A phenylalanine on a β-strand near the start of the chain was the most distinctive residue of this site on bacterial adenylosuccinate synthetase, an enzyme of purine biosynthesis.

The target sequence: MTDFVLTKLDVLTGLDQIPVCVAYDVDGTRVDEVPVNQSDFHHATPIYENFPGWREDITGARSFDDLPANAQKYVLALEAMSGARFSAIGVGPARDAIVVRHELV

The starting design, a 74-residue minibinder: SPPFSPELLRELERLARRAEEIRRAGGGEEAVRELVRELNALADEYPELNGPHIFRFAGDRPVPVIPVLAEERR

The two are predicted to dock like this:
């Protein structure tokens, strides 16, 4: 139904804290979605929350369960905020560095 | 962050049409991998896609949902 893709999760490896954009401040108003019109987007300031990071190399992960616990929590938090599950997660630069969670249907 | 360039938006529209074609052909894990490979190729070409991003492929157009770029601490 809805297909979400998270790219380049591996870029976050090694950070102590990972800031996640959880909302935007648009001219003093908190908006929980990415502004869709160009005027609001240019006036939007991201609001961040920090999540704990991981140090493990994830580029060899091929299933969700292969990810470190903090990476799993990070992904689940993003799914909760976006309202959907990710179909696929990019975990590295190699052609096969992709975790598929479910098929496109 | 600034909006995506018109060139990148056109490429993302092409990927959305490709995603729809894949769904019509029955989908599957390899089709999802192919879509992600094409998105990664765009990320190599377009610096607007540096770092992690969430893309929603709903209908005929991908829409960035949340930029998840990490800010390094000093």

All structures and changes in binding described here came from computation, not measurement. Every mutation was made in the binder, and each design was built on, and compared with, the best design so far.

## Design 1: D44N

Asp44 sat in the binder's second helix, with no assignable contacts because the starting design could not be placed reliably. With D44N, computed binding went up, and the mutation was kept. Asn44 hydrogen-bonded to the backbone of the target's Gly92 and lay against Pro93. A neutral amide, which can donate hydrogen bonds, probably suited this loop better than a carboxylate.

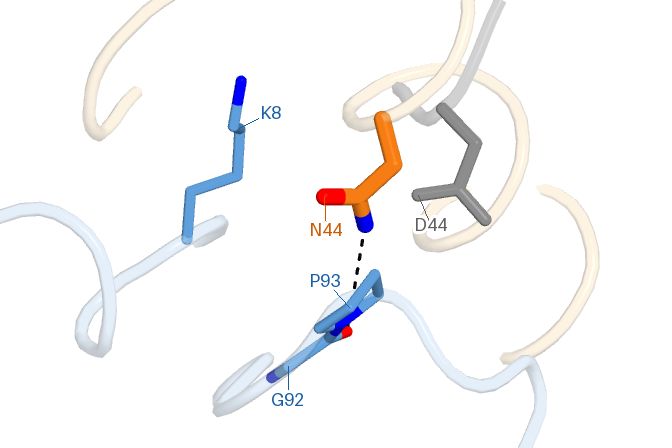
D44N near target Lys8, Gly92 and Pro93 (blue), with the old side chain gray, the new one orange and the old binder laid onto the new pose. Here and below, any dashes link polar atoms that lie close in one sampled model; the discussion ignores those that don't recur across predictions.

## Design 2: H53Q

His53, in the binder's first strand, hydrogen-bonded through its backbone to the target's Thr7. H53Q was predicted to bind more weakly and was dropped. The binder no longer had a reliable pose. Backbone bonds alone did not explain this, although the ring may have helped hold the strand in shape.

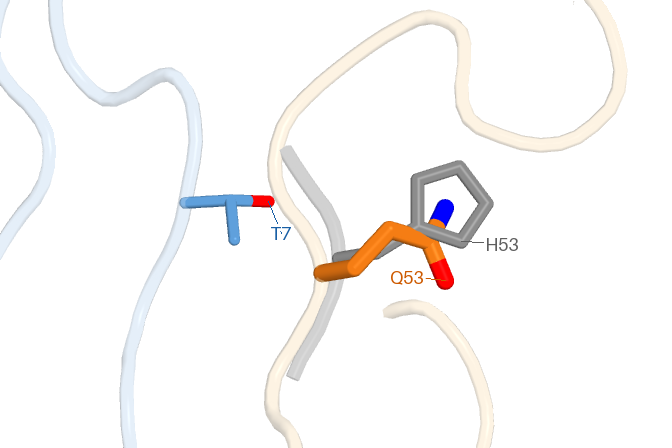
H53Q beside target Thr7.

## Design 3: E29P and P64R

The binder's Glu29, in the second helix, rested on the target's Leu104, while its Pro64, in the second strand, had no lasting contact. Mutating both raised computed binding, and the pair was carried forward. Arg64 formed a salt bridge with the target's Glu33, and Pro29 grazed target Val100. The pose moved, bringing the binder's Ile22 and Arg23 onto target Leu104 and pairing Arg23 with target Asp3, while binder Asn40 lost its hydrogen bonds. The new charge pairs plausibly helped, but neither mutation could be credited alone.

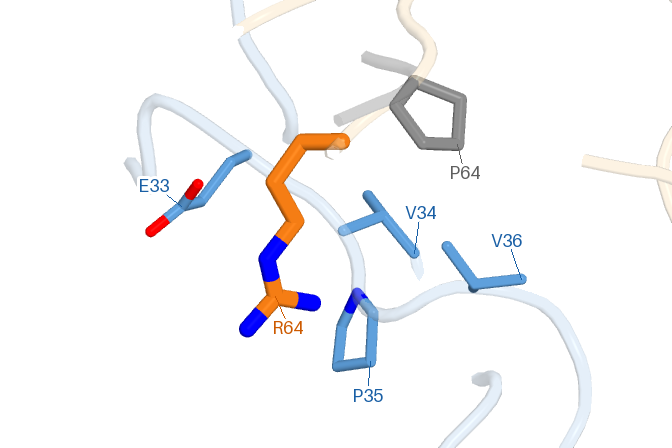
P64R with target Glu33 to Val36, the old binder laid onto the new pose.

## Design 4: R37K

Arg37, in the binder's second helix, lay against the target's Arg95 despite their like charges and hydrogen-bonded to its backbone. R37K left computed binding about the same and was not adopted. Lys37 lost that bond but touched the target's Arg95, Asp96 and Ile98. In a shifted pose, the binder's Asn40 regained its hydrogen bonds as its Arg23 lost the salt bridge, so gains and losses may have cancelled.

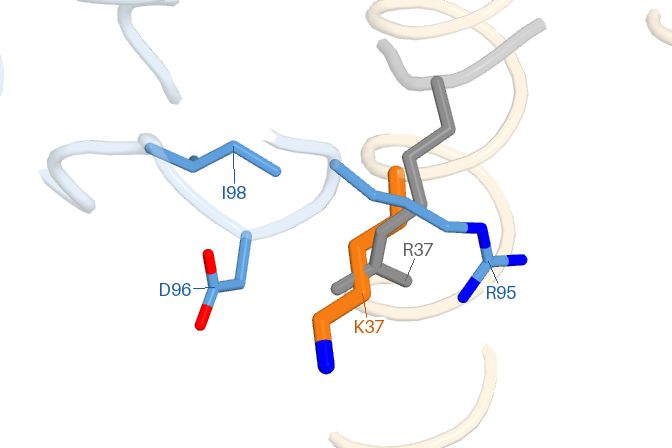
R37K among target Arg95, Asp96 and Ile98.

## Design 5: H53F and A58F

The binder's His53 was backbone-paired with target Thr7, and its loop residue Ala58 brushed target Met1 and Thr2. With phenylalanine at both positions, computed binding went down sharply. No dependable pose remained. Given H53Q, losing the histidine was a reasonable suspect, though added bulk at position 58 could also have contributed.

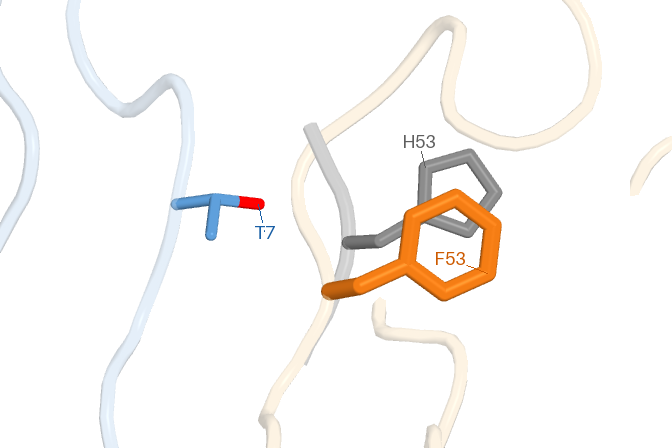
H53F next to target Thr7.

## Design 6: S1E and L69V

Ser1, at the binder's amino terminus, made no persistent contact, whereas its loop residue Leu69 leaned on the target's Leu12. This design was predicted to bind more weakly. Glu1 stayed free, Val69 only skimmed the target's Leu12, Pro19 and Tyr74, and the binder's first helix slid off target Leu104. Valine was perhaps too short for this hydrophobic patch, but its effect was not isolated.

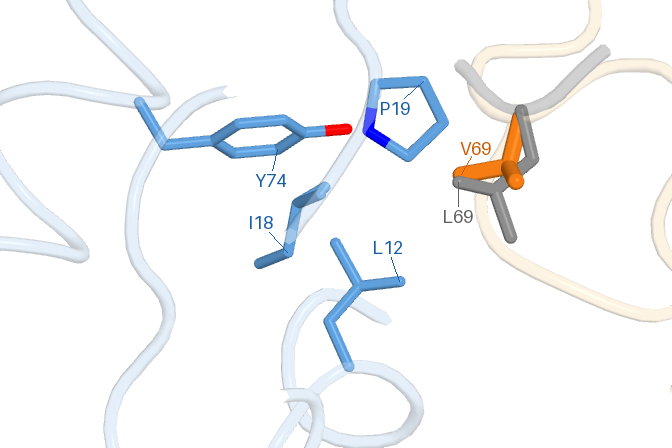
L69V with target Leu12, Ile18, Pro19 and Tyr74.

## Design 7: R37V and I54F

The binder's Arg37 held the backbone of target Arg95, and its Ile54, in the first strand, nestled against target Phe4 and Phe86. Computed binding fell steeply when both were replaced. Val37 traded Arg95 for the target's Ile98, while Phe54 additionally reached target Leu6 and Leu78. The lost hydrogen bond, an awkward fit of the larger ring, or both may have outweighed the wider contact.

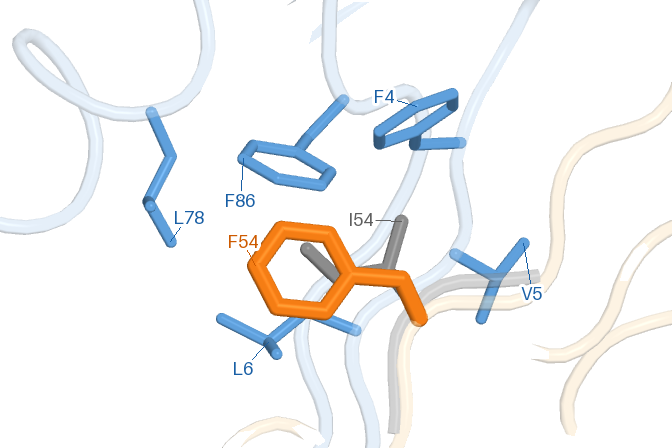
I54F among target Phe4, Leu6, Leu78 and Phe86.

## Design 8: F57V and R64K

In the binder's strands, Phe57 paired its backbone with target Asp3 and covered target Val5, and Arg64 formed the salt bridge to target Glu33. The double mutant was predicted to bind more weakly. As the pose shifted, Val57 kept the backbone bond but left Val5, and Lys64 found no steady partner. Both smaller side chains gave up contacts, so either could have been responsible.

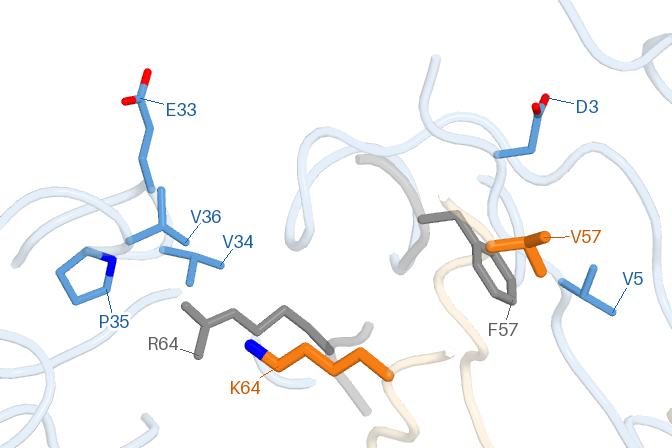
F57V and R64K with target Asp3, Val5 and Glu33 to Val36.

## Design 9: P52N and H53Y

The binder's Pro52, in the loop before the first strand, sat against target Lys8, Val11 and Leu12, next to the pairing of binder His53 with target Thr7. Together, these mutations sent computed binding far down. The binder could not be placed with confidence. Proline's rigidity may have prepared the strand for pairing, although replacing His53 had already proved costly on its own.

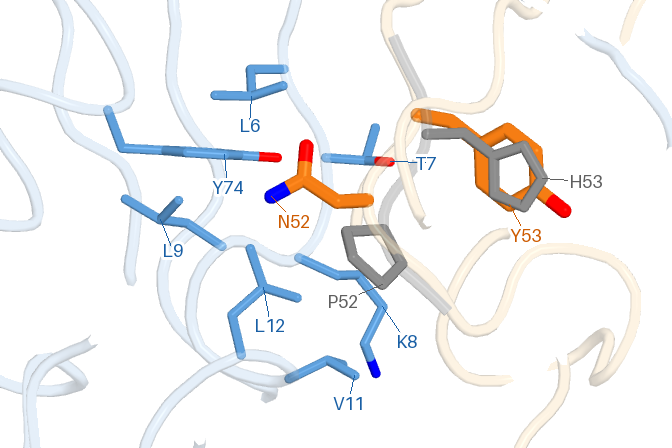
P52N and H53Y near target Thr7, Lys8, Val11 and Leu12.

## Design 10: I54K

The binder's Ile54 touched the rings of the target's Phe4 and Phe86. I54K was predicted to bind much more weakly. It yielded no trustworthy pose, most likely because burying a charged amine in this hydrophobic patch would strip away its water without supplying a partner.

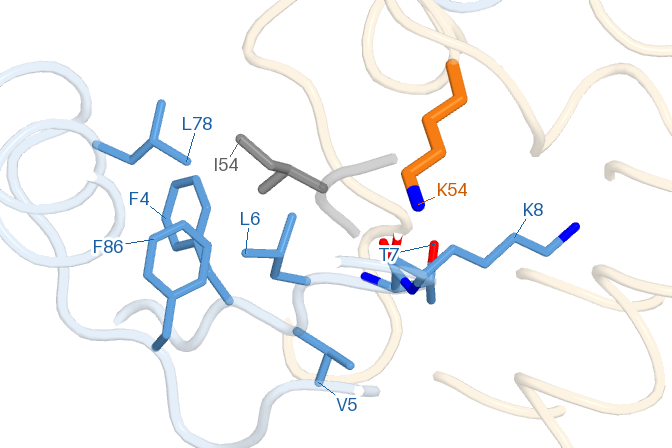
I54K among target Phe4, Leu6, Leu78 and Phe86, the variant laid onto the earlier design's pose.

## Design 11: R23L

From the binder's first helix, Arg23 formed a salt bridge with target Asp3, lay along target Leu104 and Val105, and hydrogen-bonded to the latter's backbone. Computed binding went down with R23L. Leu23 made only glancing contact with the target's Met1 and Asp3, and the helices lost packing on target Ile98, Val100 and Leu104. Arginine's reach and charge apparently helped tether this side of the binder.

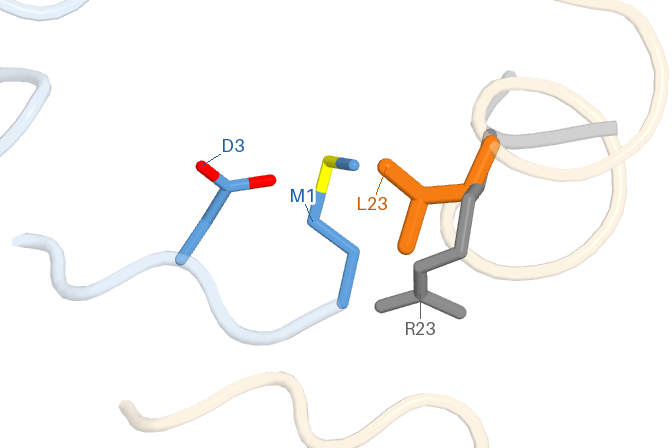
R23L near target Met1 and Asp3, the old binder laid onto the new pose.

## Design 12: L49Y and R73V

In the binder's loops, Leu49 just reached the target's Lys8, and Arg73 had no regular partner. The resulting design was predicted to bind far more weakly. Tyr49 lay against target Thr7, hydrogen-bonding to it and, through its own backbone, to target Lys8, while Val73 remained unengaged. The local gains did not explain the result, but an accompanying shift drew the first helix off target Leu104 and may have cost more.

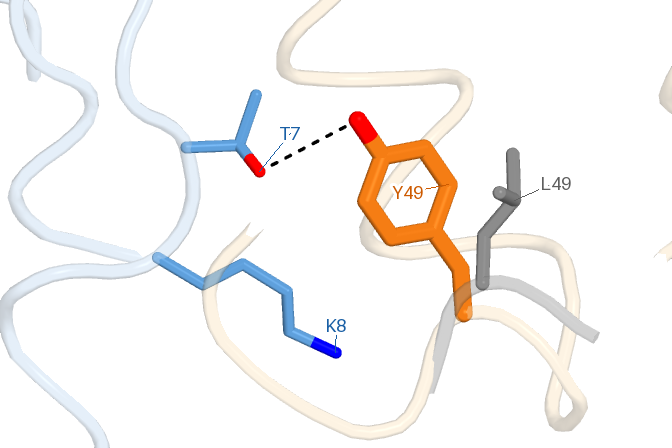
L49Y beside target Thr7 and Lys8.

## Design 13: N50S and G59P

Asn50 and Gly59, in the loops flanking the binder's first strand, lightly touched the target's Lys8 and Met1, respectively. Computed binding went up greatly, and this became the best design so far. Ser50 and Pro59 made the same faint contacts. Elsewhere, binder Val68 moved from target Val20 and Cys21 onto target Tyr74 and Leu78, and binder Arg64 stopped packing against target Glu33. Contacts at the mutated positions offered no explanation; either mutation, or both, may have favored a loop shape suited to binding.

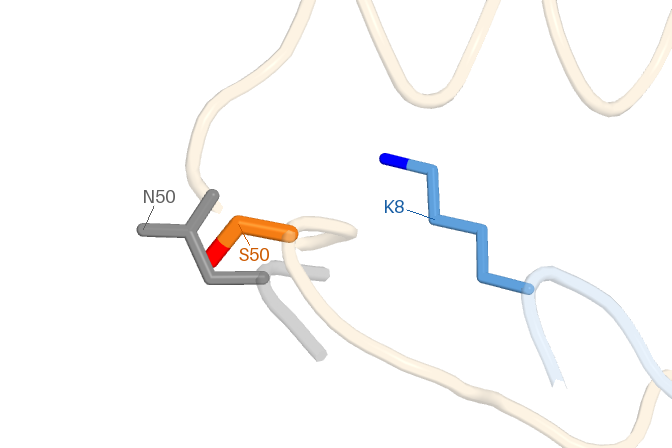
N50S beside target Lys8.

## Design 14: R23F and F57V

The binder's Arg23 engaged target Asp3, Leu104 and Val105, while its Phe57 paired with target Asp3 and rested on target Val5. A large drop in computed binding followed their replacement. In an altered pose, Phe23 merely brushed the target's Met1 and Asp3, and Val57 retained only its backbone bond. The lost salt bridge probably mattered, as with R23L, and uncovering Val5 may have added to the cost.

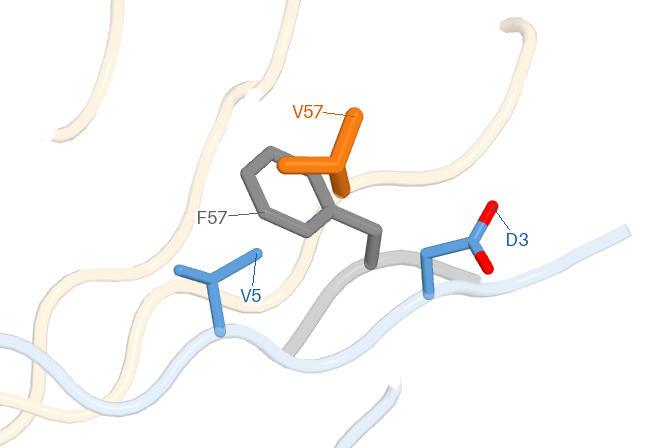
F57V with target Asp3 and Val5.

## Design 15: A19I and P52L

Ala19, in the binder's first helix, grazed target Leu104, and binder Pro52 lay on target Lys8, Val11 and Leu12. With both enlarged, the binder was predicted to bind much more weakly. Ile19 skimmed target Asp3, while Leu52 left Val11 and additionally reached the target's Leu6, Leu9 and Tyr74. The pose changed and the helices lost contact with target Val100, suggesting that extra bulk or a looser loop had reseated the binder.

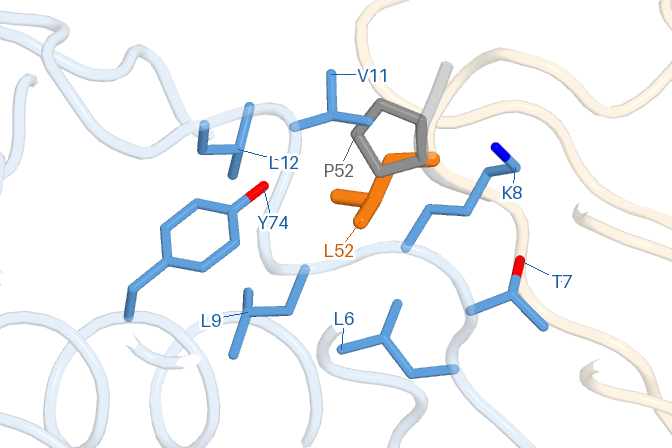
P52L among target Leu6, Lys8, Leu9, Val11, Leu12 and Tyr74.

## Design 16: V36L and I54F

Val36, in the binder's second helix, touched target Ile98, and binder Ile54 fitted against target Phe4, Leu78 and Phe86. Computed binding went down by a wide margin. Leu36 spread onto the target's Val5, Ala88 and Leu104, and Phe54 exchanged target Leu78 for Leu6. The binder's Ile22, Val32 and Arg33 lost packing, perhaps because the larger side chains crowded the interface. I54F had again accompanied a large loss, but was never tested alone.

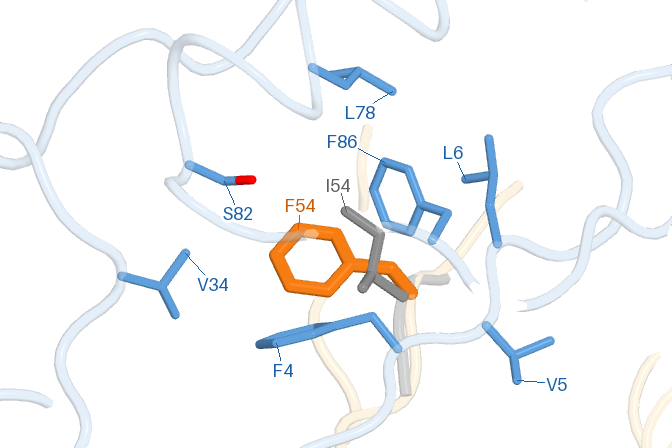
I54F with target Phe4, Leu6, Leu78 and Phe86.

## Design 17: S1D and E34K

The binder's Ser1 had no stable contact, while its Glu34, in the second helix, formed a salt bridge with the target's Arg95. This combination was predicted to bind more weakly. Neither Asp1 nor Lys34 held on to the target. Reversing the charge opposite Arg95 seemed the likelier cause, although S1D could not be excluded.

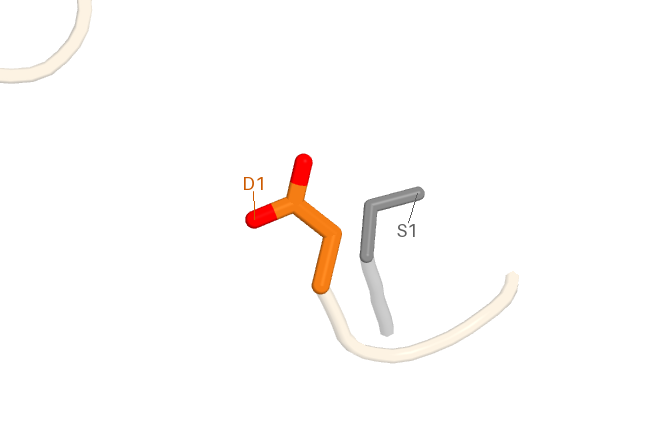
S1D, with the old binder laid onto the new pose and no target residue close enough to draw.

## What the predictions favored

Design 13 was the best overall. It carried E29P, D44N, N50S, G59P and P64R, had a confidently modelled interface, and was predicted to bind far more tightly than the start.

Its sequence: SPPFSPELLRELERLARRAEEIRRAGGGPEAVRELVRELNALANEYPELSGPHIFRFAPDRPVRVIPVLAEERR

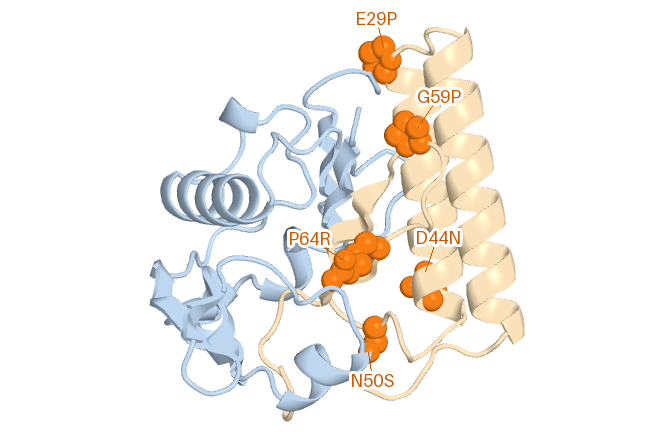
The final complex, with the target pale blue, the binder pale orange and side chains that differ from the start as orange spheres.

The predictions favored a binder strand whose His53, Phe55 and Phe57 paired backbones with the target's Thr7, Val5 and Asp3. Along it, they preferred histidine at 53 and a hydrophobic isoleucine at 54, facing target Phe4, Leu78 and Phe86. Proline at 52, an aromatic ring at 57 and leucine at 69 also seemed preferred, on the evidence of paired mutations.

Around that strand, the models favored complementary charges, with binder Arg23 opposite target Asp3 and probably binder Glu34 opposite target Arg95, together with helices seated on the target's Ile98, Val100 and Leu104. In the binder, position 37 accepted arginine or lysine, asparagine outperformed aspartate at 44, and Pro29 with Arg64 and Ser50 with Pro59 were favored as pairs.

The predictions argued against replacing the binder's His53, burying a charge at 54 or making position 23 hydrophobic. They also cautioned against adding bulk merely to gain contacts, since designs that did so repeatedly lost helix packing elsewhere, and their computed binding went down.